Side-chain swaps at the interface of a nanobody and a Chloroflexota protein

The starting design is a 114-residue nanobody that sits against its target with CDR3, parts of CDR1 and CDR2, and the neighbouring framework. The target is a pyridoxamine 5'-phosphate oxidase putative domain-containing protein from Chloroflexota, and the sequence shown may be one domain of it. Every structure and binding effect described here is computed, not measured.

Target sequence: MLNRLRERLTDLLAHQNVCIFSANEPGGASGGGVWAVPVRYHSHGLAVDCLVPRWADASFYLEQNPQVLLIIRSSDGVPLRWLQYRGRAHILPAPDWPELLPKEDAQTPPETRYLAVRIQPTRIDLIDEAKGWGVLESLEF

Starting nanobody: DVQLQESGGGLVQAGGSLRLSCAASGSTSGIFAMGWWRQAPGKEREFVARIDFAGSTLLADSVKGRFTISIDSAENTLALQMNRLKPEDTAVYYCFAYEFDEYWGQGTQVTVSS

Co-folded model of the target and the binder:
Amino acid sequence: MLNRLRERLTDLLAHQNVCIFSANEPGGASGGGVWAVPVRYHSHGLAVDCLVPRWADASFYLEQNPQVLLIIRSSDGVPLRWLQYRGRAHILPAPDWPELLPKEDAQTPPETRYLAVRIQPTRIDLIDEAKGWGVLESLEF
Amino acid sequence: DVQLQESGGGLVQAGGSLRLSCAASGSTSGIFAMGWWRQAPGKEREFVARIDFAGSTLLADSVKGRFTISIDSAENTLALQMNRLKPEDTAVYYCFAYEFDEYWGQGTQVTVSS
């Protein structure tokens, strides 16, 4: 009954595999900003593991502030649906690389190219264009 | 799909310079970053430099002050200017492009003789 939104979010997360991963830049003269990088992810229920390139230098931002926003857009047609997925990030010390990168063409080990970052959600907003402008369906944790 | 074509590799004496180029073609509108990795004989591929769509650069410590990375976004052409080359810079240099996936070129050989 009240779990319909949770099921829909779980299904949407499982049927996508890319997002925009964004984090807070530390403040400076301008008061900080937003740093972002496109990444692949895997979902585990409502939690996700993001593959963040090491050359994006994300560990610095996440150590300063682990709060992140993921933008996840459906890729499978119209109407367009997307998620604003807010959560707290932590870097996995021993990721299951075969699960995260199963079709590895690897000349280099994945741990030299990626950080695996687990996001525990705090709020997920679903935006579904079929439901009209300004309609958000939200799950808080 | 992104296809990458490298050029500019070759043989150069220590202290010399080379400029590598990488042209991107195909579905290039979503490229977030481009850059270079290298692989010396018997070693794992290592990061050299990258530039993102906003022009922000990152270089490996071993090449800072000697290498410069740039991109012509209108032509999707990446360049690596390599100055004061050393024998330890000898490697196959691979261009990469990143969106949500890594795309790799075939590599171009750089050989620095002493």

Numbering runs sequentially along each chain and follows no antibody scheme. The target's helical Trp55 is surrounded by binder Phe32, Ala33, Phe47, Arg50, Leu58, Phe96 and Tyr98. Nearby, binder Phe100 lies on the target's strands, while Asp101 and Glu102 form salt bridges with target Arg40 and Arg113, respectively. Each mutant carries swaps in the binder and is compared with the baseline, the best design so far, from which it is made.

The first mutant is p.Phe100Tyr + p.Glu102Met, both in CDR3. Phe100 rests on target Val18, Ile20, Pro38 and Val39, and Glu102 adds a hydrogen bond with target Tyr114 to its salt bridge. Predicted affinity decreases. Tyr100 no longer reaches target Ile20, and Met102, although its backbone bonds to target Tyr114, cannot form a salt bridge. Binder Arg50 also loses its hydrogen bond to the backbone of target Trp55. Any of these losses could contribute.

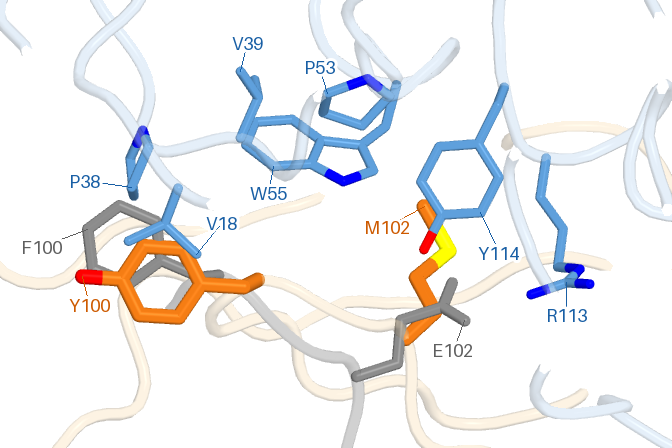
The p.Phe100Tyr + p.Glu102Met swaps, with old side chains in gray, new ones in orange, and target residues including Val18, Pro38, Arg113 and Tyr114 in blue. Dashes in these pictures mark polar contacts in a single prediction; the text goes by what most predictions agree on, which may be fewer bonds.

In p.Glu99Asp + p.Phe100Asn + p.Glu102Asn, the same two positions change along with Glu99, which only grazes target Pro38. The mutant ranks far worse and has no reliable bound structure. Small, neutral asparagines probably replace neither the ring's hydrophobic surface nor the glutamate's charge.

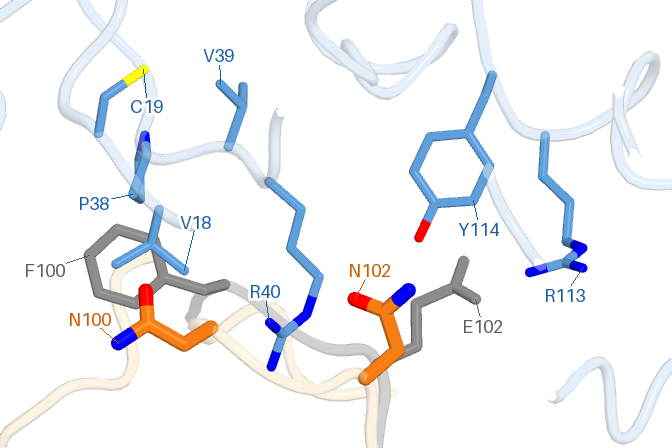
The p.Phe100Asn + p.Glu102Asn swaps, overlaid on the baseline pose near target Val18, Pro38, Arg113 and Tyr114.

With p.Ala33Tyr + p.Asp101Gln, the swaps fall on a CDR1 alanine touching target Trp55 and the aspartate paired with target Arg40. Predicted affinity is essentially unchanged, and the baseline stands. Tyr33 contacts target Trp55 and Ala56, while Gln101 gives up the salt bridge and the backbone of binder Phe100 bonds to target Arg40. Gains may offset losses, or that salt bridge may be worth little.

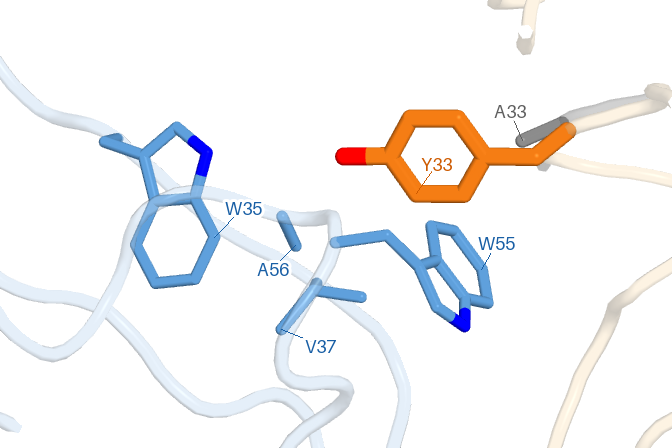
The p.Ala33Tyr swap beside target Trp35, Val37, Trp55 and Ala56.

The pair p.Phe96Ile + p.Glu99Met replaces a CDR3 ring lying against target Trp55 and the glutamate at the edge of target Pro38. Binding is predicted to be much weaker. The complex cannot be modelled with confidence, but a branched isoleucine plausibly covers the indole less well than phenylalanine does.

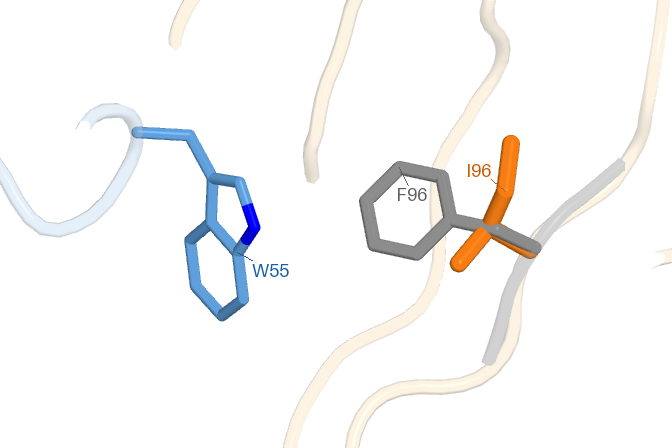
The p.Phe96Ile swap, overlaid on the baseline pose beside target Trp55.

Those two positions change again in p.Phe96Gln + p.Glu99Leu + p.Asp101Trp, together with the partner of target Arg40. This mutant ranks worse, and its placement is uncertain. A polar glutamine beside target Trp55 may be costly, although the bulky new tryptophan could also matter.

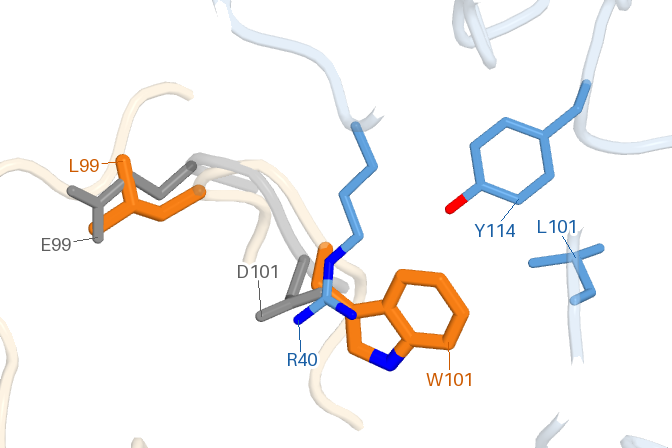
The p.Glu99Leu + p.Asp101Trp swaps with target Arg40, Leu101 and Tyr114.

The mutant p.Ala54Arg + p.Leu58Lys + p.Glu102Pro spans two loops. In CDR2, Ala54 has no consistent partner and Leu58 touches target Trp55, while Glu102 in CDR3 engages target Arg113 and Tyr114. Predicted affinity decreases sharply, and no dependable pose emerges. Proline is a reasonable suspect, since it removes the charge and constrains the backbone, but its effect is not isolated.

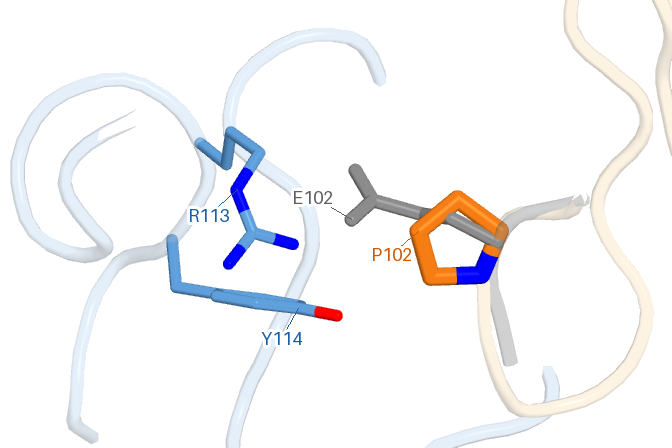
The p.Glu102Pro swap near target Arg113 and Tyr114.

In p.Phe96Val + p.Glu99Val, valines replace the ring against target Trp55 and the glutamate skimming target Pro38. The result ranks far worse, with no trustworthy binding geometry. Isoleucine, glutamine and valine at binder position 96 have now all accompanied losses, suggesting that the ring matters, though position 99 changes each time too.

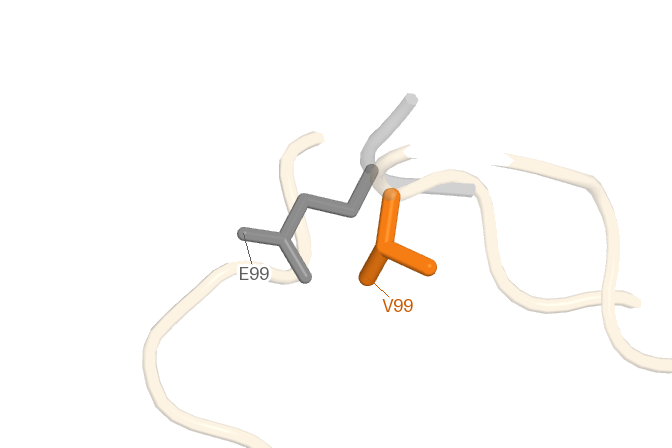
The p.Glu99Val swap, overlaid on the baseline pose, with no target residue near enough to draw.

Next, p.Phe32Val + p.Leu58Phe alters a CDR1 ring that spans target Val37, Pro38 and Trp55, and the CDR2 leucine beside that tryptophan. The mutant is predicted to bind more weakly. Val32 keeps only target Pro38, Phe58 finds no lasting contact, and some framework packing is lost. Valine seems too short to bridge strand and helix.

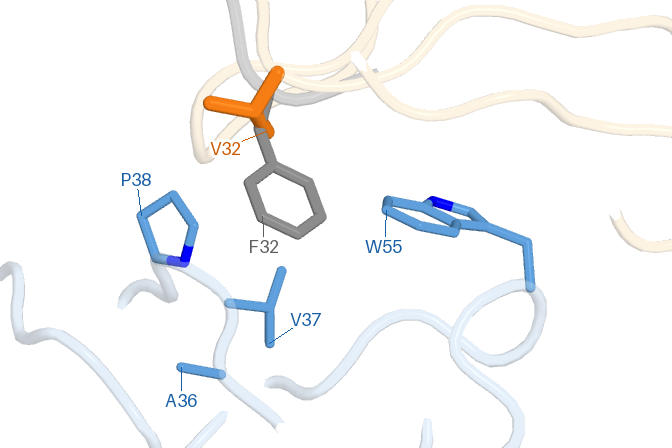
The p.Phe32Val swap with target Ala36, Val37, Pro38 and Trp55.

The same CDR1 ring changes in p.Phe32Tyr + p.Glu99Leu, along with the glutamate bordering target Pro38. Predicted affinity increases, and both swaps enter the baseline. Tyr32 preserves the ring's packing and adds a hydrogen bond to the backbone of target Ala36, whereas Leu99 remains marginal. The likelier explanation is that the new hydroxyl finds a polar partner without sacrificing hydrophobic contact, though neither swap is tested alone.

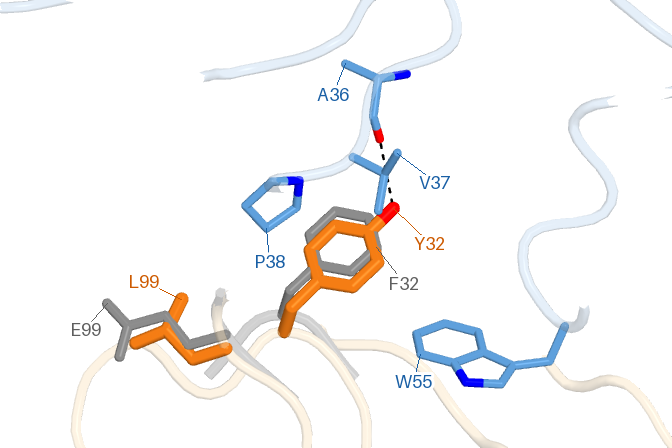
The p.Phe32Tyr + p.Glu99Leu swaps with target Ala36, Val37, Pro38 and Trp55.

In p.Tyr32Gly + p.Phe100Tyr, the swaps affect that hydrogen-bonding tyrosine and the ring now resting on target Val18, Pro38 and Val39. The mutant ranks far worse and cannot be placed reliably. Glycine removes the whole side chain and may loosen CDR1, while Tyr100, also present in an earlier loss, may bring an unwelcome hydroxyl to a nonpolar patch.

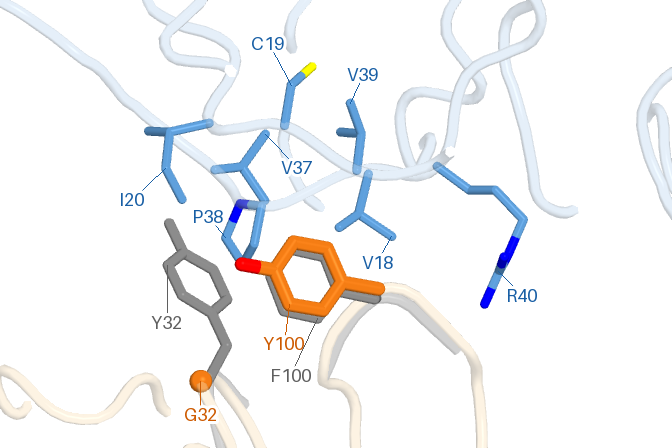
The p.Tyr32Gly + p.Phe100Tyr swaps near target Val18, Ile20, Val37, Pro38 and Val39.

The mutant p.Tyr32Met + p.Leu99Thr exchanges the tyrosine bonded to target Ala36 and the leucine brushing target Pro38. A large decrease in predicted affinity follows, leaving the pose unresolved. Methionine is hydrophobic but has neither ring nor hydroxyl, so hydrophobicity alone is probably insufficient at binder position 32.

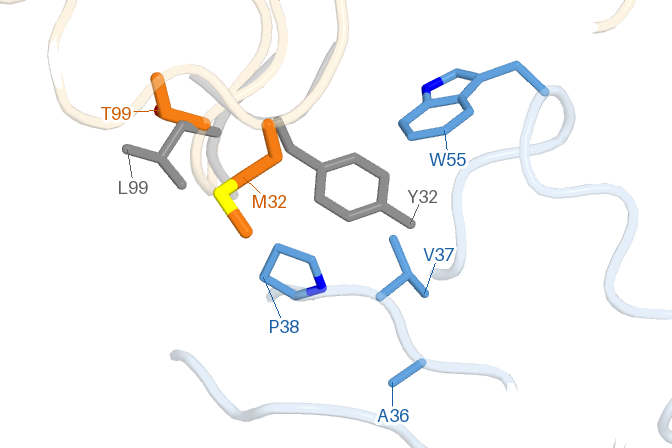
The p.Tyr32Met + p.Leu99Thr swaps with target Ala36, Val37, Pro38 and Trp55.

All three CDRs change in p.Gly30Ser + p.Leu58Lys + p.Leu99Tyr. Gly30 makes no regular contact, Leu58 touches target Trp55, and Leu99 scarcely reaches target Pro38. This mutant ranks better and becomes the baseline. Lys58 stays against target Trp55 and gains a salt bridge with target Asp57, as suits a hydrocarbon stem with a charged tip. Tyr99 settles on target Pro38, binder Tyr32 gains packing against target Ala36, and Ser30 remains unengaged. The new contacts may share the credit, and Lys58 alone now seems unlikely to explain the loss in the proline mutant.

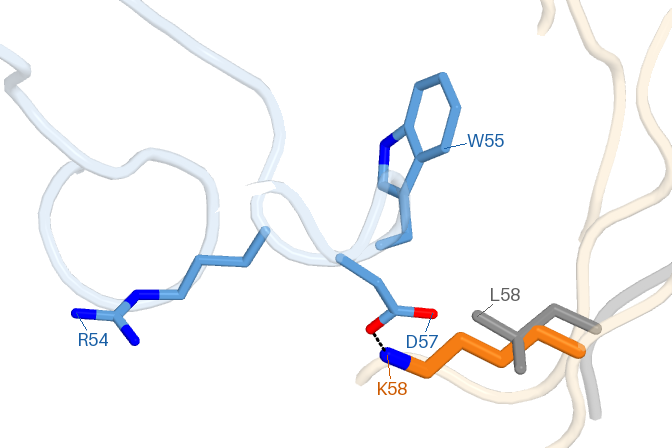
The p.Leu58Lys swap beside target Arg54, Trp55 and Asp57.

In p.Met34Arg + p.Asp101Arg, arginines replace a CDR1 methionine without a stable target contact and the aspartate paired with target Arg40. The mutant is predicted to bind more tightly, and both swaps are carried forward. Arg34 stays off the target, while Arg101 lies against target Arg40 despite their like charges. The backbone of binder Phe100 gains a hydrogen bond to target Arg40, but that bond also appeared with Gln101 without a net gain. The contacts do not readily explain this result.

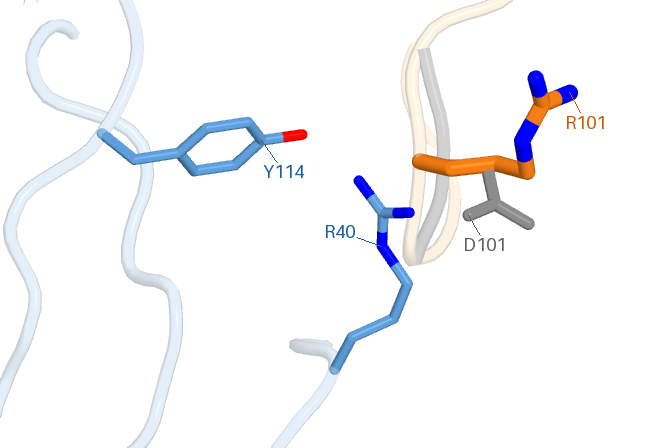
The p.Asp101Arg swap near target Arg40 and Tyr114.

The pair p.Lys58Trp + p.Tyr98Leu changes the partner of target Asp57 and a CDR3 tyrosine that sits among target Pro38, Pro53 and Trp55, hydrogen bonded to the Pro38 backbone. Predicted affinity decreases greatly, and no credible arrangement is found. Tryptophan cannot supply the salt bridge, nor leucine the hydroxyl, so either swap may be responsible.

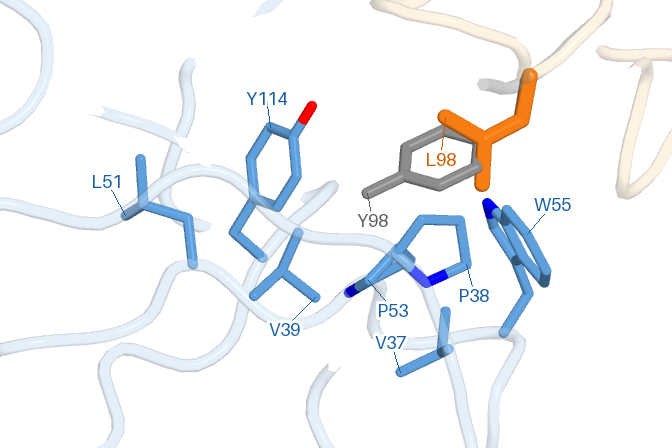
The p.Tyr98Leu swap, overlaid on the baseline pose near target Pro38, Pro53 and Trp55.

In p.Arg50Tyr + p.Lys58Arg + p.Arg101Lys, three basic residues change. Arg50 in CDR2 bonds to the backbone of target Trp55, Lys58 touches target Trp55 and Asp57, and Arg101 adjoins target Arg40. The mutant ranks far worse. Tyr50 keeps its packing but loses the hydrogen bond, and Arg58 keeps the salt bridge but leaves the tryptophan. Lys101 still meets target Arg40, while binder Glu102 parts from target Tyr114. Several separate losses probably add up.

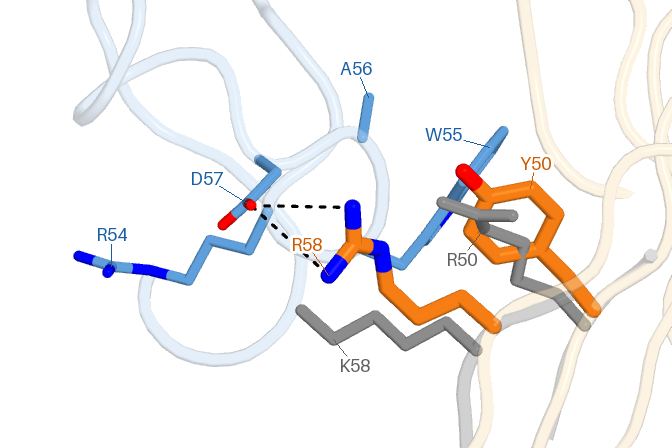
The p.Arg50Tyr + p.Lys58Arg swaps with target Arg54, Trp55, Ala56 and Asp57.

The mutant p.Phe96Leu + p.Arg101Lys replaces the ring against target Trp55 and the arginine against target Arg40. It is predicted to bind much more weakly. Leu96 has no persistent contact, and Lys101 hardly reaches target Arg40. This fits a need for the ring at binder position 96, although Lys101 also accompanies a large loss both times it appears.

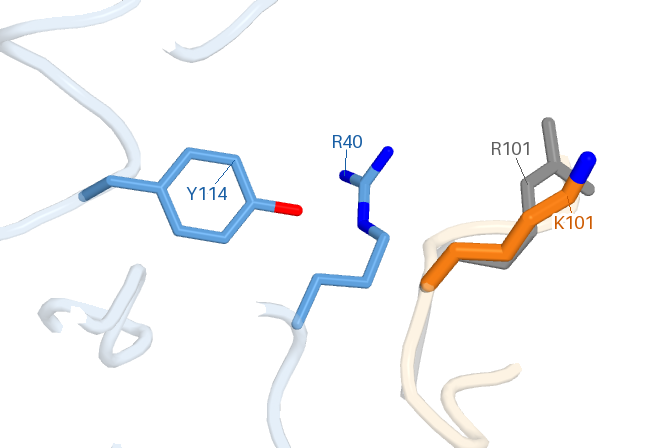
The p.Arg101Lys swap near target Arg40 and Tyr114.

The best design overall is the baseline established by p.Met34Arg + p.Asp101Arg. Relative to the start it carries p.Gly30Ser + p.Phe32Tyr + p.Met34Arg + p.Leu58Lys + p.Glu99Tyr + p.Asp101Arg. It ranks far better than the starting nanobody, and its interface is modelled with confidence.

Final nanobody: DVQLQESGGGLVQAGGSLRLSCAASGSTSSIYARGWWRQAPGKEREFVARIDFAGSTKLADSVKGRFTISIDSAENTLALQMNRLKPEDTAVYYCFAYYFREYWGQGTQVTVSS

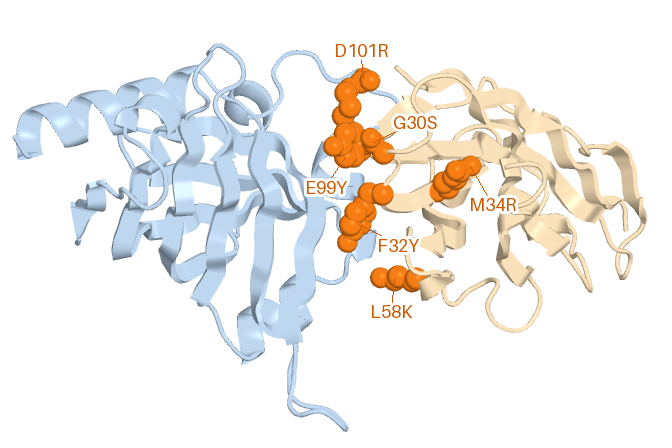
The whole final complex, with the target in pale blue, the binder in pale orange, and side chains that differ from the start as orange spheres.

The predictions favor a binder that gathers aromatic rings around target Trp55 and Pro38 and hydrogen bonds to the nearby backbone. Binder Tyr32, Phe96 and Tyr98 form this core with Phe47 and Arg50, while Tyr99 adds packing at its edge and Phe100 covers the nonpolar strand surface. On the flanks, they favor Lys58, which reaches both target Trp55 and Asp57, and Glu102, which holds target Arg113 and Tyr114. Binder position 101 need not be acidic despite facing target Arg40, and arginine there is favored in combination with Arg34.

The predictions disfavor nonaromatic residues at binder positions 32, 96 and 98, more polar ones at 100, aromatic ones at 58, lysine at 101, and the loss of Arg50 or Glu102. Because every mutant combines swaps, these preferences are inferences, best supported at positions 32 and 96, where several different replacements point the same way.